Researcher: A glutamate on a loop, beside a hydrophobic stretch of helix, marks this site on a response regulatory domain-containing protein from Rhizobiaceae.

The target sequence is MRILVVDREFLVAMEVEAVLAEALPCEVQIATPRNYAVELERARFNVIVIDSALIDAENGEAARRLRASGAGLVFTTLGFEDMAGMQGWDGITVVSKPFDDHHLVEAVKNAARV

The starting minibinder, of 84 residues, is SEVEELLREMTSPELKSYAKLVFENLEEHKDRLSEERLERYEERIMKIFREAEGAPLNAAEKERFARKRIRSIQFEFLREVYRQ

In silico complex, binder last:
């Protein structure tokens, strides 16, 4: 299972990697907000775990890129408003920060079955 | 500084590497909080790293011990940084 992790904070991306690598047989790649689009062009991923702050409008460039990737999606958020779901992203799991390890792992496993 | 002294004294490789990342993250956002708020976060985090360094654990176990205890503090800090 190949996983792309994208977060504004490198330390947060490292935390996600540490949790997933310990719990799953997976290959984790970390990308920045600036370069993740290039990484999506270079490789295919089973799951993308991405900071919800990086999601623009429902039909914005980030949204189109993520939908076109074919990967399962997991959003992570610092804010409670995103926990009820994000407009235009019905059925996509949102995981709160700080992470519950089990919830994060299960969200990734479920997203991989898309 | 006290953070620099702590880092210099640390001998557990995984724990020290993690500590550097945590304190670098605080430093990256130092202008987003008052000096007093930043110092309180630093003090709480240094206490945990001292506790982990002294624990009867191997280096990887020390890193996991610290990471688990720091996670909530780190996200409390980031919430304050990103508050509007």
């Amino acid at each position: 299972m190949r996983i792309l992790v994208v977060d504004r904070e490198f330390l947060v991306a490292m935390e996600v990697e540490a949790v997933l690598a310990e719990a799953l047989p997976c290959e984790v790649q970390i990308a920045t907000p600036r370069n993740y689009a290039v990484e999506l062009e270079r490789a295919r991923f089973n799951v993308i775990v991405i900071d919800s702050a990086l999601i623009d409008a429902e039909n914005g460039e980030a949204a189109r890129r993520l939908r076109a990737s074919g990967a399962g999606l997991v959003f992570t958020t610092l804010g409670f408003e995103d926990m009820a779901g994000m407009q235009g992203w019905d059925g996509i799991t949102v995981v709160s920060k700080p992470f519950d390890d089990h919830h994060l792992v299960e969200a990734v496993k479920n997203a991989a079955r898309v | 500084s006290e953070v620099e002294e702590l880092l210099r004294e640390m001998t557990s490789p995984e724990l020290k590497s993690y500590a550097k990342l945590v304190f670098e993250n605080l430093e990256e956002h130092k202008d987003r909080l008052s000096e007093e708020r930043l110092e309180r976060y630093e003090e709480r985090i240094m206490k945990i790293f001292r506790e982990a360094e002294g624990a009867p654990l191997n280096a990887a176990e020390k890193e996991r011990f610290a990471r688990k205890r720091i996670r909530s503090i780190q996200f409390e800090f980031l919430r304050e940084v990103y508050r509007q």

How do they meet?

Modeller: Every structure and outcome here is computed rather than measured. The binder's second and fourth helices flank that glutamate, target Glu9. They also cover the target helix bearing Leu11 and Glu15, and reach the target loops around Leu78 and Pro98. This design is our first baseline.

Researcher: What does Tyr18Leu do in the binder's second helix?

Modeller: It scores below the baseline. Tyrosine rests against target Leu11, whereas leucine finds no lasting partner, perhaps for lack of reach. Binder Gln74 also loses its contact with Leu11.

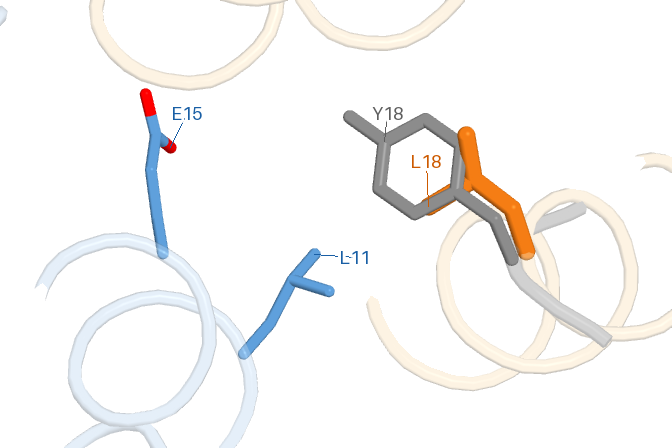
Tyr18Leu near target Leu11 and Glu15, with the old side chain gray, the new one orange and target residues blue. Each close-up shows one of several predicted models, with close polar atoms joined by dashes; a bond that most other predictions lack is treated as absent in the text.

Researcher: And Tyr82Glu, in the fourth helix?

Modeller: Computed binding goes down. Tyrosine lies against target Arg8, Glu9 and Leu78 and hydrogen-bonds to Glu9. Glutamate offers only a salt bridge to Arg8, apparently a poor exchange.

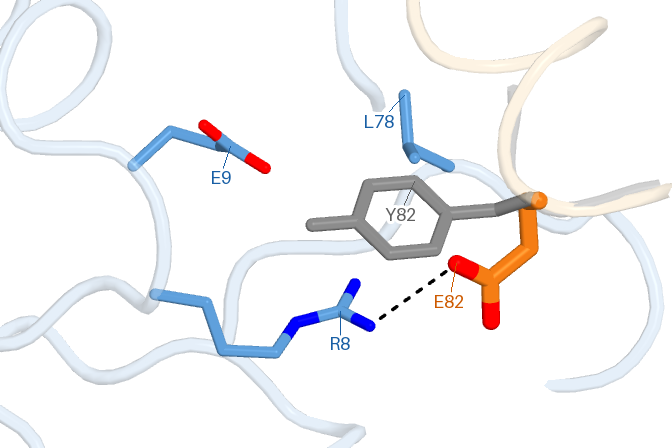
Tyr82Glu beside target Arg8, Glu9 and Leu78.

Researcher: What about Arg64Val, earlier in that helix?

Modeller: It scores about level with the baseline. Arginine only grazes target Glu22, so little seems lost when valine makes no stable contact.

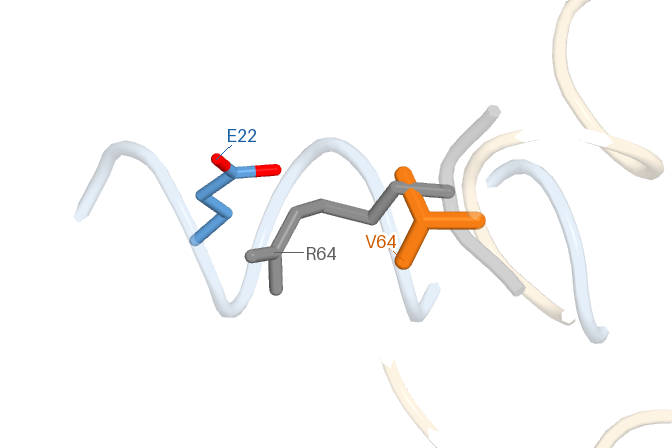
Arg64Val near target Glu22.

Researcher: How does His29Phe fare in the second helix?

Modeller: It is predicted to impair binding severely. Histidine hydrogen-bonds to target Glu9, and with phenylalanine the binder has no reliable placement. A nonpolar ring cannot supply that bond and probably suits the carboxylate poorly.

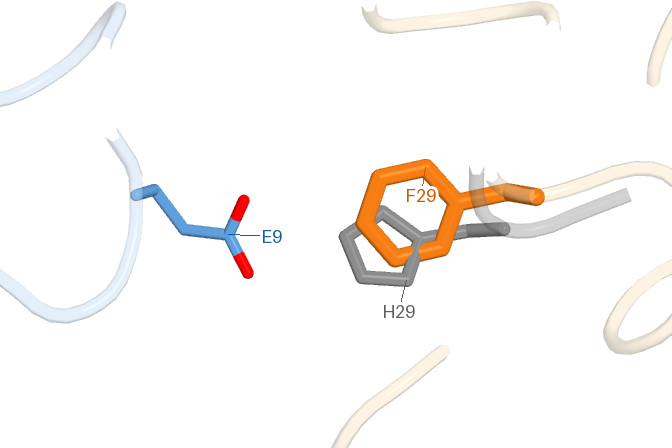
His29Phe with target Glu9.

Researcher: What happens with Arg71Ala in the fourth helix?

Modeller: It underperforms in silico. Arginine forms salt bridges with target Glu15 and Asp101, touches Pro98 and hydrogen-bonds to the Phe99 backbone. Alanine merely brushes Glu15, and a new bridge from binder Lys68 to Asp101 apparently cannot compensate.

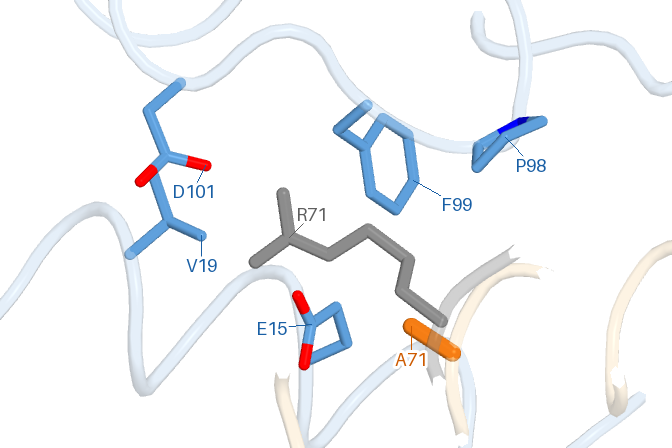
Arg71Ala among target Glu15, Pro98, Phe99 and Asp101.

Researcher: And Tyr82Arg?

Modeller: This candidate scores below the baseline. Arginine keeps the contact with target Leu78 but loses those with Arg8 and Glu9. Neither charge replaces tyrosine, suggesting that its ring and hydroxyl fit this spot.

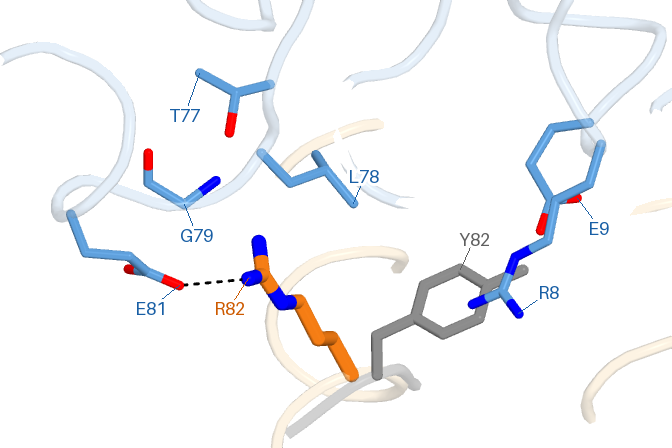
Tyr82Arg beside target Arg8, Glu9 and Leu78.

Researcher: What of Val22Arg, Phe75Ile and Leu78Pro together?

Modeller: Computed binding drops sharply, and the binder sits differently. Binder position 22 leaves target Leu11 for a salt bridge with Glu15. Phe75 nestles among target Val12, Leu78, Lys97, Pro98 and Phe99, of which isoleucine retains only Leu78. Proline loses the binder leucine's contact with target Glu9 and may distort the fourth helix. No swap can be blamed alone.

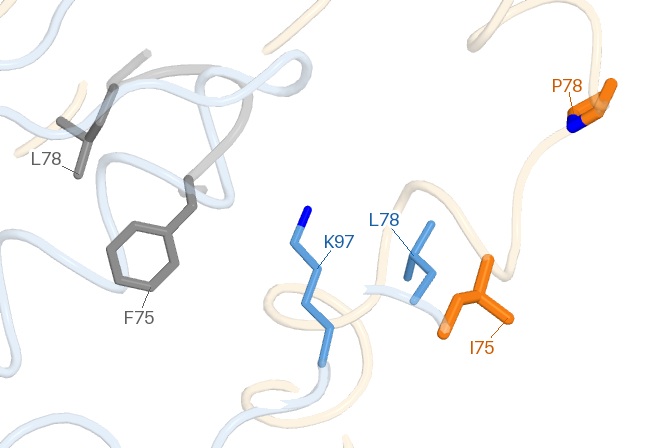
Phe75Ile and Leu78Pro near target Leu78 and Lys97, with the old binder laid onto the new pose.

Researcher: How about Arg67Ser, Phe75Val and Tyr82Met?

Modeller: They score far below the baseline, with no dependable docking arrangement. Binder Arg67 normally leans on target Glu15 and Ala18. Shortening it while removing two aromatic rings plausibly strips too much packing from the fourth helix.

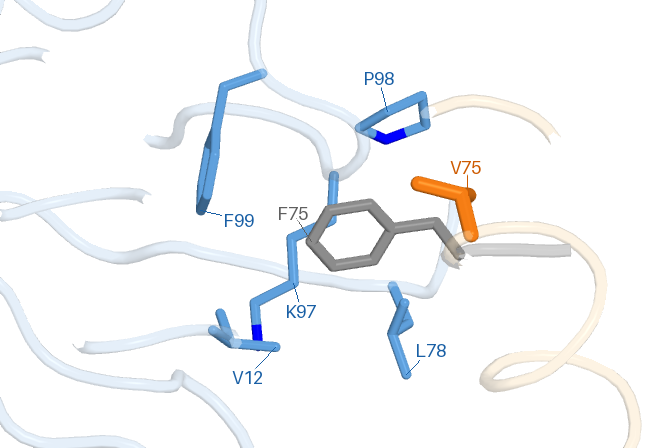
Phe75Val laid onto the earlier pose, among target Val12, Leu78 and Pro98.

Researcher: And Leu21Met, Gln74Arg and Phe75Tyr?

Modeller: Computed binding is about unchanged. Methionine keeps target Phe10 and Met14 and adds Leu11, which arginine touches as glutamine does. Tyrosine retains most of the pocket, losing target Phe99 but hydrogen-bonding to Glu15. Binder Arg71 loses its backbone bond, so gains and losses may cancel.

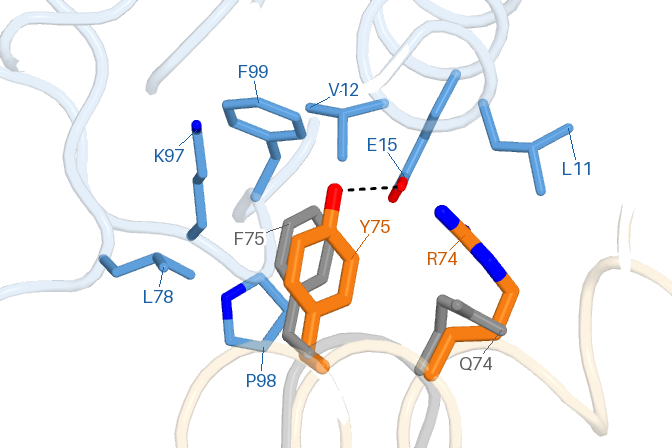
Phe75Tyr and Gln74Arg near target Leu11, Glu15 and Phe99.

Researcher: What do Glu28Asp, Arg64Val and Phe75Gln give?

Modeller: The candidate underperforms badly in silico and has no trustworthy placement. Binder position 28, near target Glu9 in the baseline, stays acidic, and Arg64Val alone is neutral. Suspicion falls on polar glutamine replacing the pocket's ring, though that swap is not isolated.

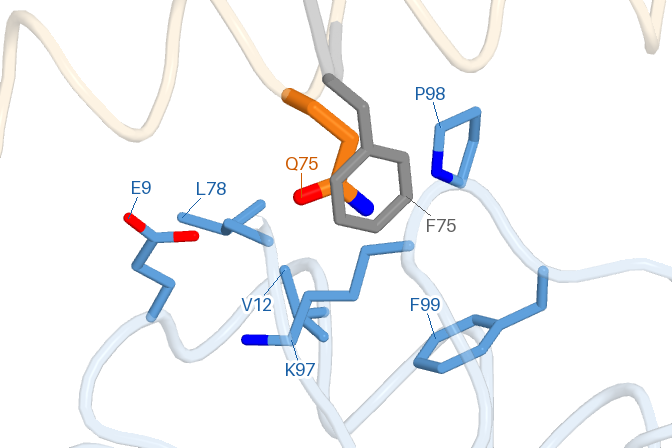
Phe75Gln with target Val12, Leu78, Pro98 and Phe99.

Researcher: What about Arg64Lys, Arg71Ile and Arg79Lys?

Modeller: They are predicted to improve binding, and all three enter the baseline. Lys64 forms a salt bridge with target Glu22. Ile71 gives up arginine's polar network to rest against target Glu15, while binder Lys68 bridges to Glu15 and Asp101. Lys79 trades backbone bonds to target Leu78 and Lys97 for packing against Leu78 and Phe80. Isoleucine may supply bulk that alanine lacks, but the credit belongs to the set.

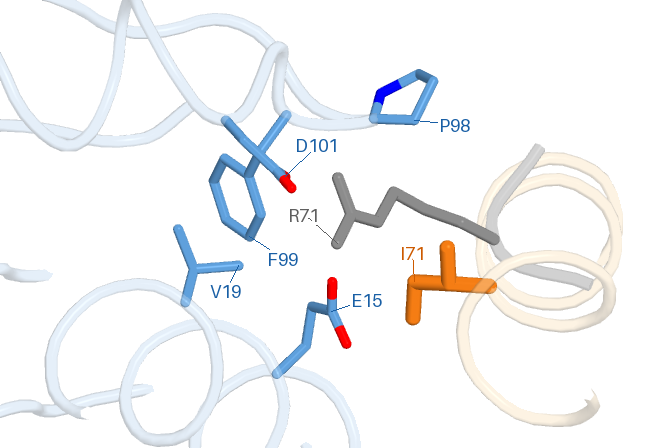
Arg71Ile among target Glu15, Pro98, Phe99 and Asp101.

Researcher: How does Leu21His do on that baseline?

Modeller: It scores about the same and is not kept. Histidine preserves contact with target Phe10 and Met14 and adds Leu11, while binder Lys68 loses its bridge to target Glu15.

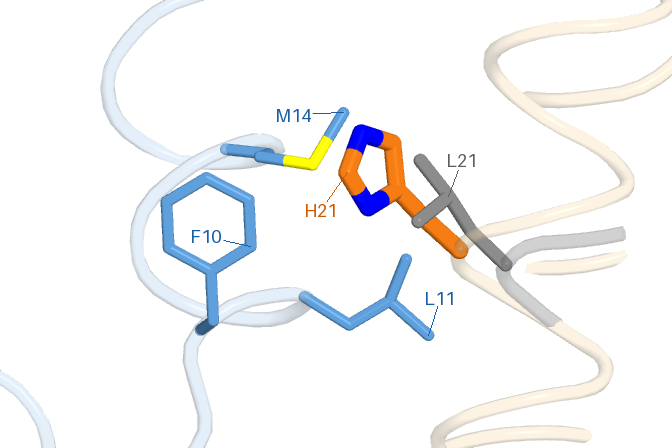
Leu21His beside target Phe10, Leu11 and Met14.

Researcher: And Lys68Gln, Phe75Asp and Leu78Phe?

Modeller: Computed binding falls steeply, and no convincing complex emerges. Glutamine cannot form Lys68's salt bridges, aspartate brings charge to a largely nonpolar pocket, and phenylalanine adds bulk near target Glu9. Any of these could contribute.

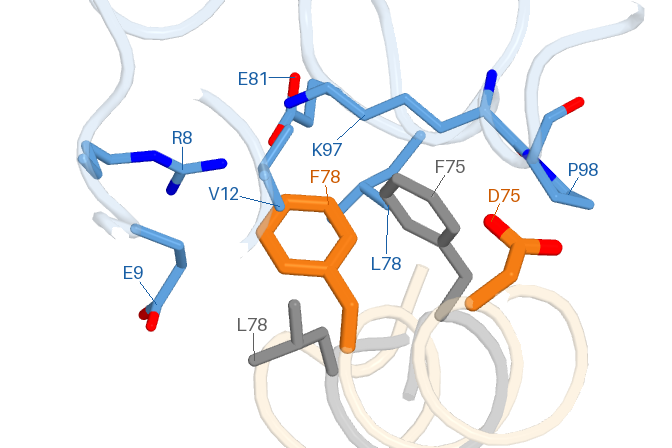
Phe75Asp and Leu78Phe laid onto the earlier pose, near target Glu9, Val12 and Leu78.

Researcher: What does Gln74Tyr do in the fourth helix?

Modeller: It outperforms the baseline in silico and is carried forward. Glutamine by now only skims target Leu11. Tyrosine lies against both Leu11 and Glu9 and hydrogen-bonds to the latter, as binder Asn25 gives up its own bond there. A ring tipped with a hydroxyl seems well suited to this boundary between nonpolar and acidic surface. Binder Glu28 also no longer sits close to Glu9's like charge.

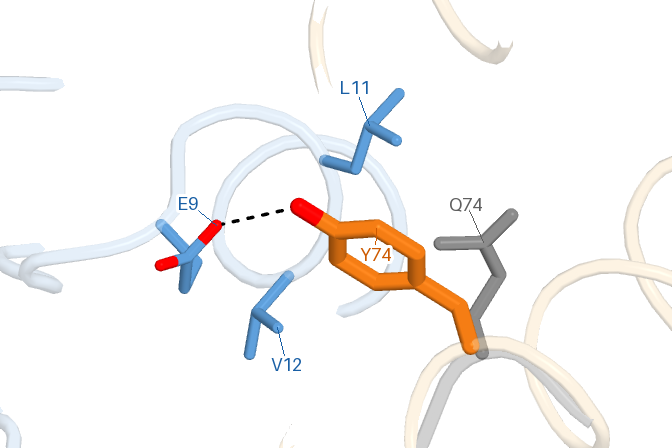
Gln74Tyr beside target Glu9, Leu11 and Val12.

Researcher: What follows from Asn25Met, Lys64Arg and Tyr74Pro?

Modeller: They are predicted to impair binding. Methionine still touches target Leu11, and arginine still pairs with Glu22. Proline keeps Leu11 but loses tyrosine's hold on Glu9 and may strain the helix, making it the likeliest cause.

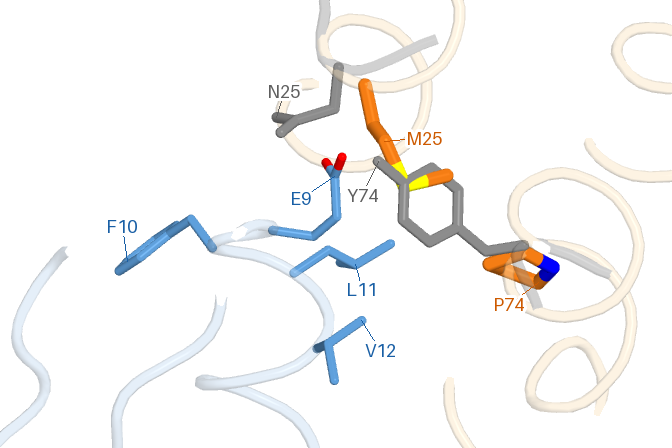
Tyr74Pro and Asn25Met near target Glu9 and Leu11.

Researcher: And Val22Ile, His29Asn and Ile71Val?

Modeller: The candidate scores far below the baseline. Binder positions 22 and 71 keep their respective partners, target Leu11 and Glu15. However, Asn29 hardly reaches target Glu9, binder Tyr74 loses its bond to it, and binder Lys68 loses Glu15. Binder Asn25 regains a bond to Glu9, apparently without making up the difference.

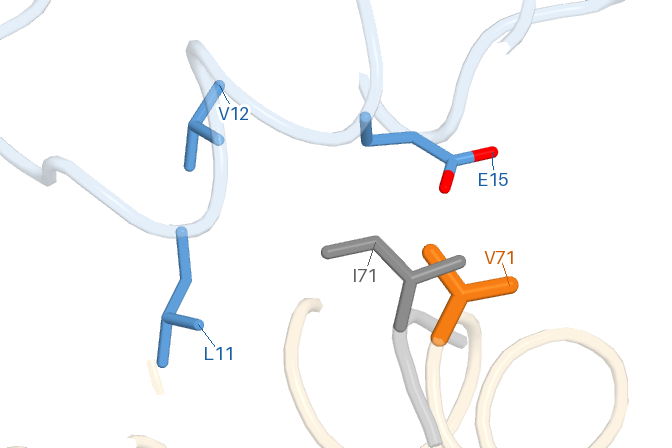
Ile71Val near target Leu11, Val12 and Glu15.

Researcher: How do Lys68Thr, Tyr74Leu and Phe75Tyr fare?

Modeller: Computed binding declines. Threonine loses the bridges to target Glu15 and Asp101, and leucine keeps Leu11 but not Glu9. Tyr75 occupies the pocket and bonds to Glu15, as in the earlier neutral candidate, so the other two swaps look more responsible.

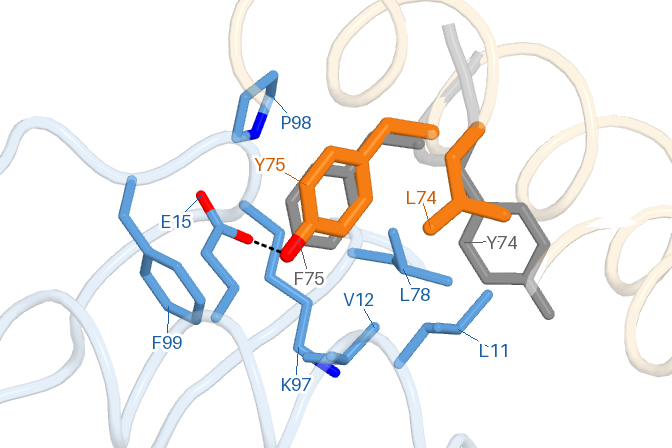
Phe75Tyr and Tyr74Leu among target Leu11, Val12, Glu15 and Pro98.

Researcher: What about Asn25Ala in the second helix?

Modeller: Predicted binding holds about steady, and the baseline stays. Alanine touches target Leu11 as asparagine does, suggesting that the amide is dispensable once binder Tyr74 bonds to target Glu9.

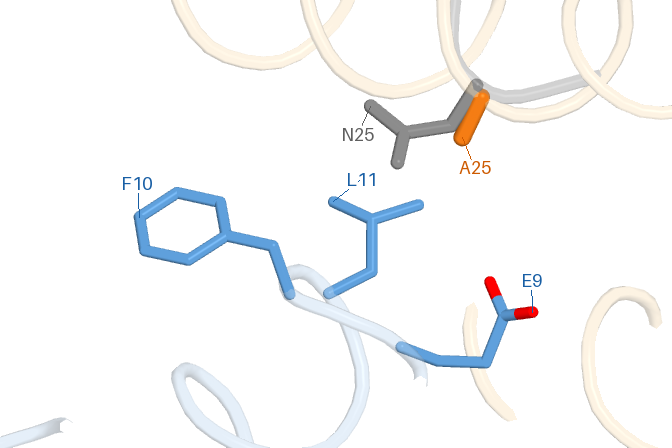
Asn25Ala beside target Glu9, Phe10 and Leu11.

Researcher: And Glu35Pro in the third helix?

Modeller: It scores roughly even with the baseline and is not adopted. Neither residue has a lasting target contact, which probably explains the tolerance.

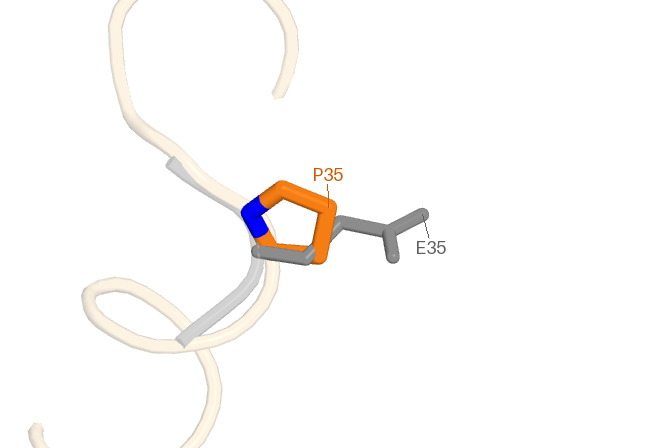
Glu35Pro, with no target residue close enough to draw.

Researcher: Which design is best overall?

Modeller: The one carrying Arg64Lys, Arg71Ile, Gln74Tyr and Arg79Lys, which scores far above the start and has a confidently predicted interface.

Its sequence is SEVEELLREMTSPELKSYAKLVFENLEEHKDRLSEERLERYEERIMKIFREAEGAPLNAAEKEKFARKRIISIYFEFLKEVYRQ

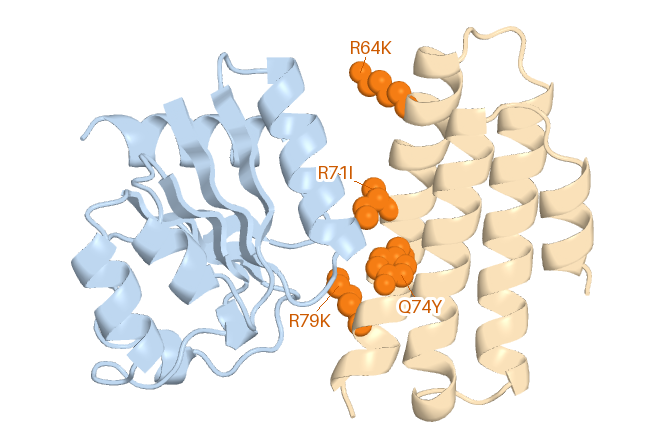
The final complex, with the target pale blue, the binder pale orange and side chains that differ from the start as orange spheres.

Researcher: So what does this target want from a binder?

Modeller: The predictions favor surrounding target Glu9 with hydrogen-bond donors, here binder His29, Tyr74 and Tyr82, with the tyrosine rings also providing packing. They favor an aromatic residue at binder position 75, between target Val12, Leu78 and Pro98, although that evidence comes entirely from combined swaps.

Along the target's acidic Glu15, Glu22 and Asp101, the preferred arrangement has positive side chains at binder positions 64, 67 and 68, with isoleucine at 71. Binder Leu21 and Val22 cover the nonpolar patch around target Leu11, and binder Lys79 lies against target Leu78 and Phe80. Binder positions 21, 25 and 35 tolerate some change.

The predictions argue against replacing the donors around target Glu9, putting a charge at binder position 82, or trimming Tyr18 to leucine or position 71 to alanine. They also disfavor combinations that remove the binder's ring at 75, take away its charge at 68, or put proline into the fourth helix.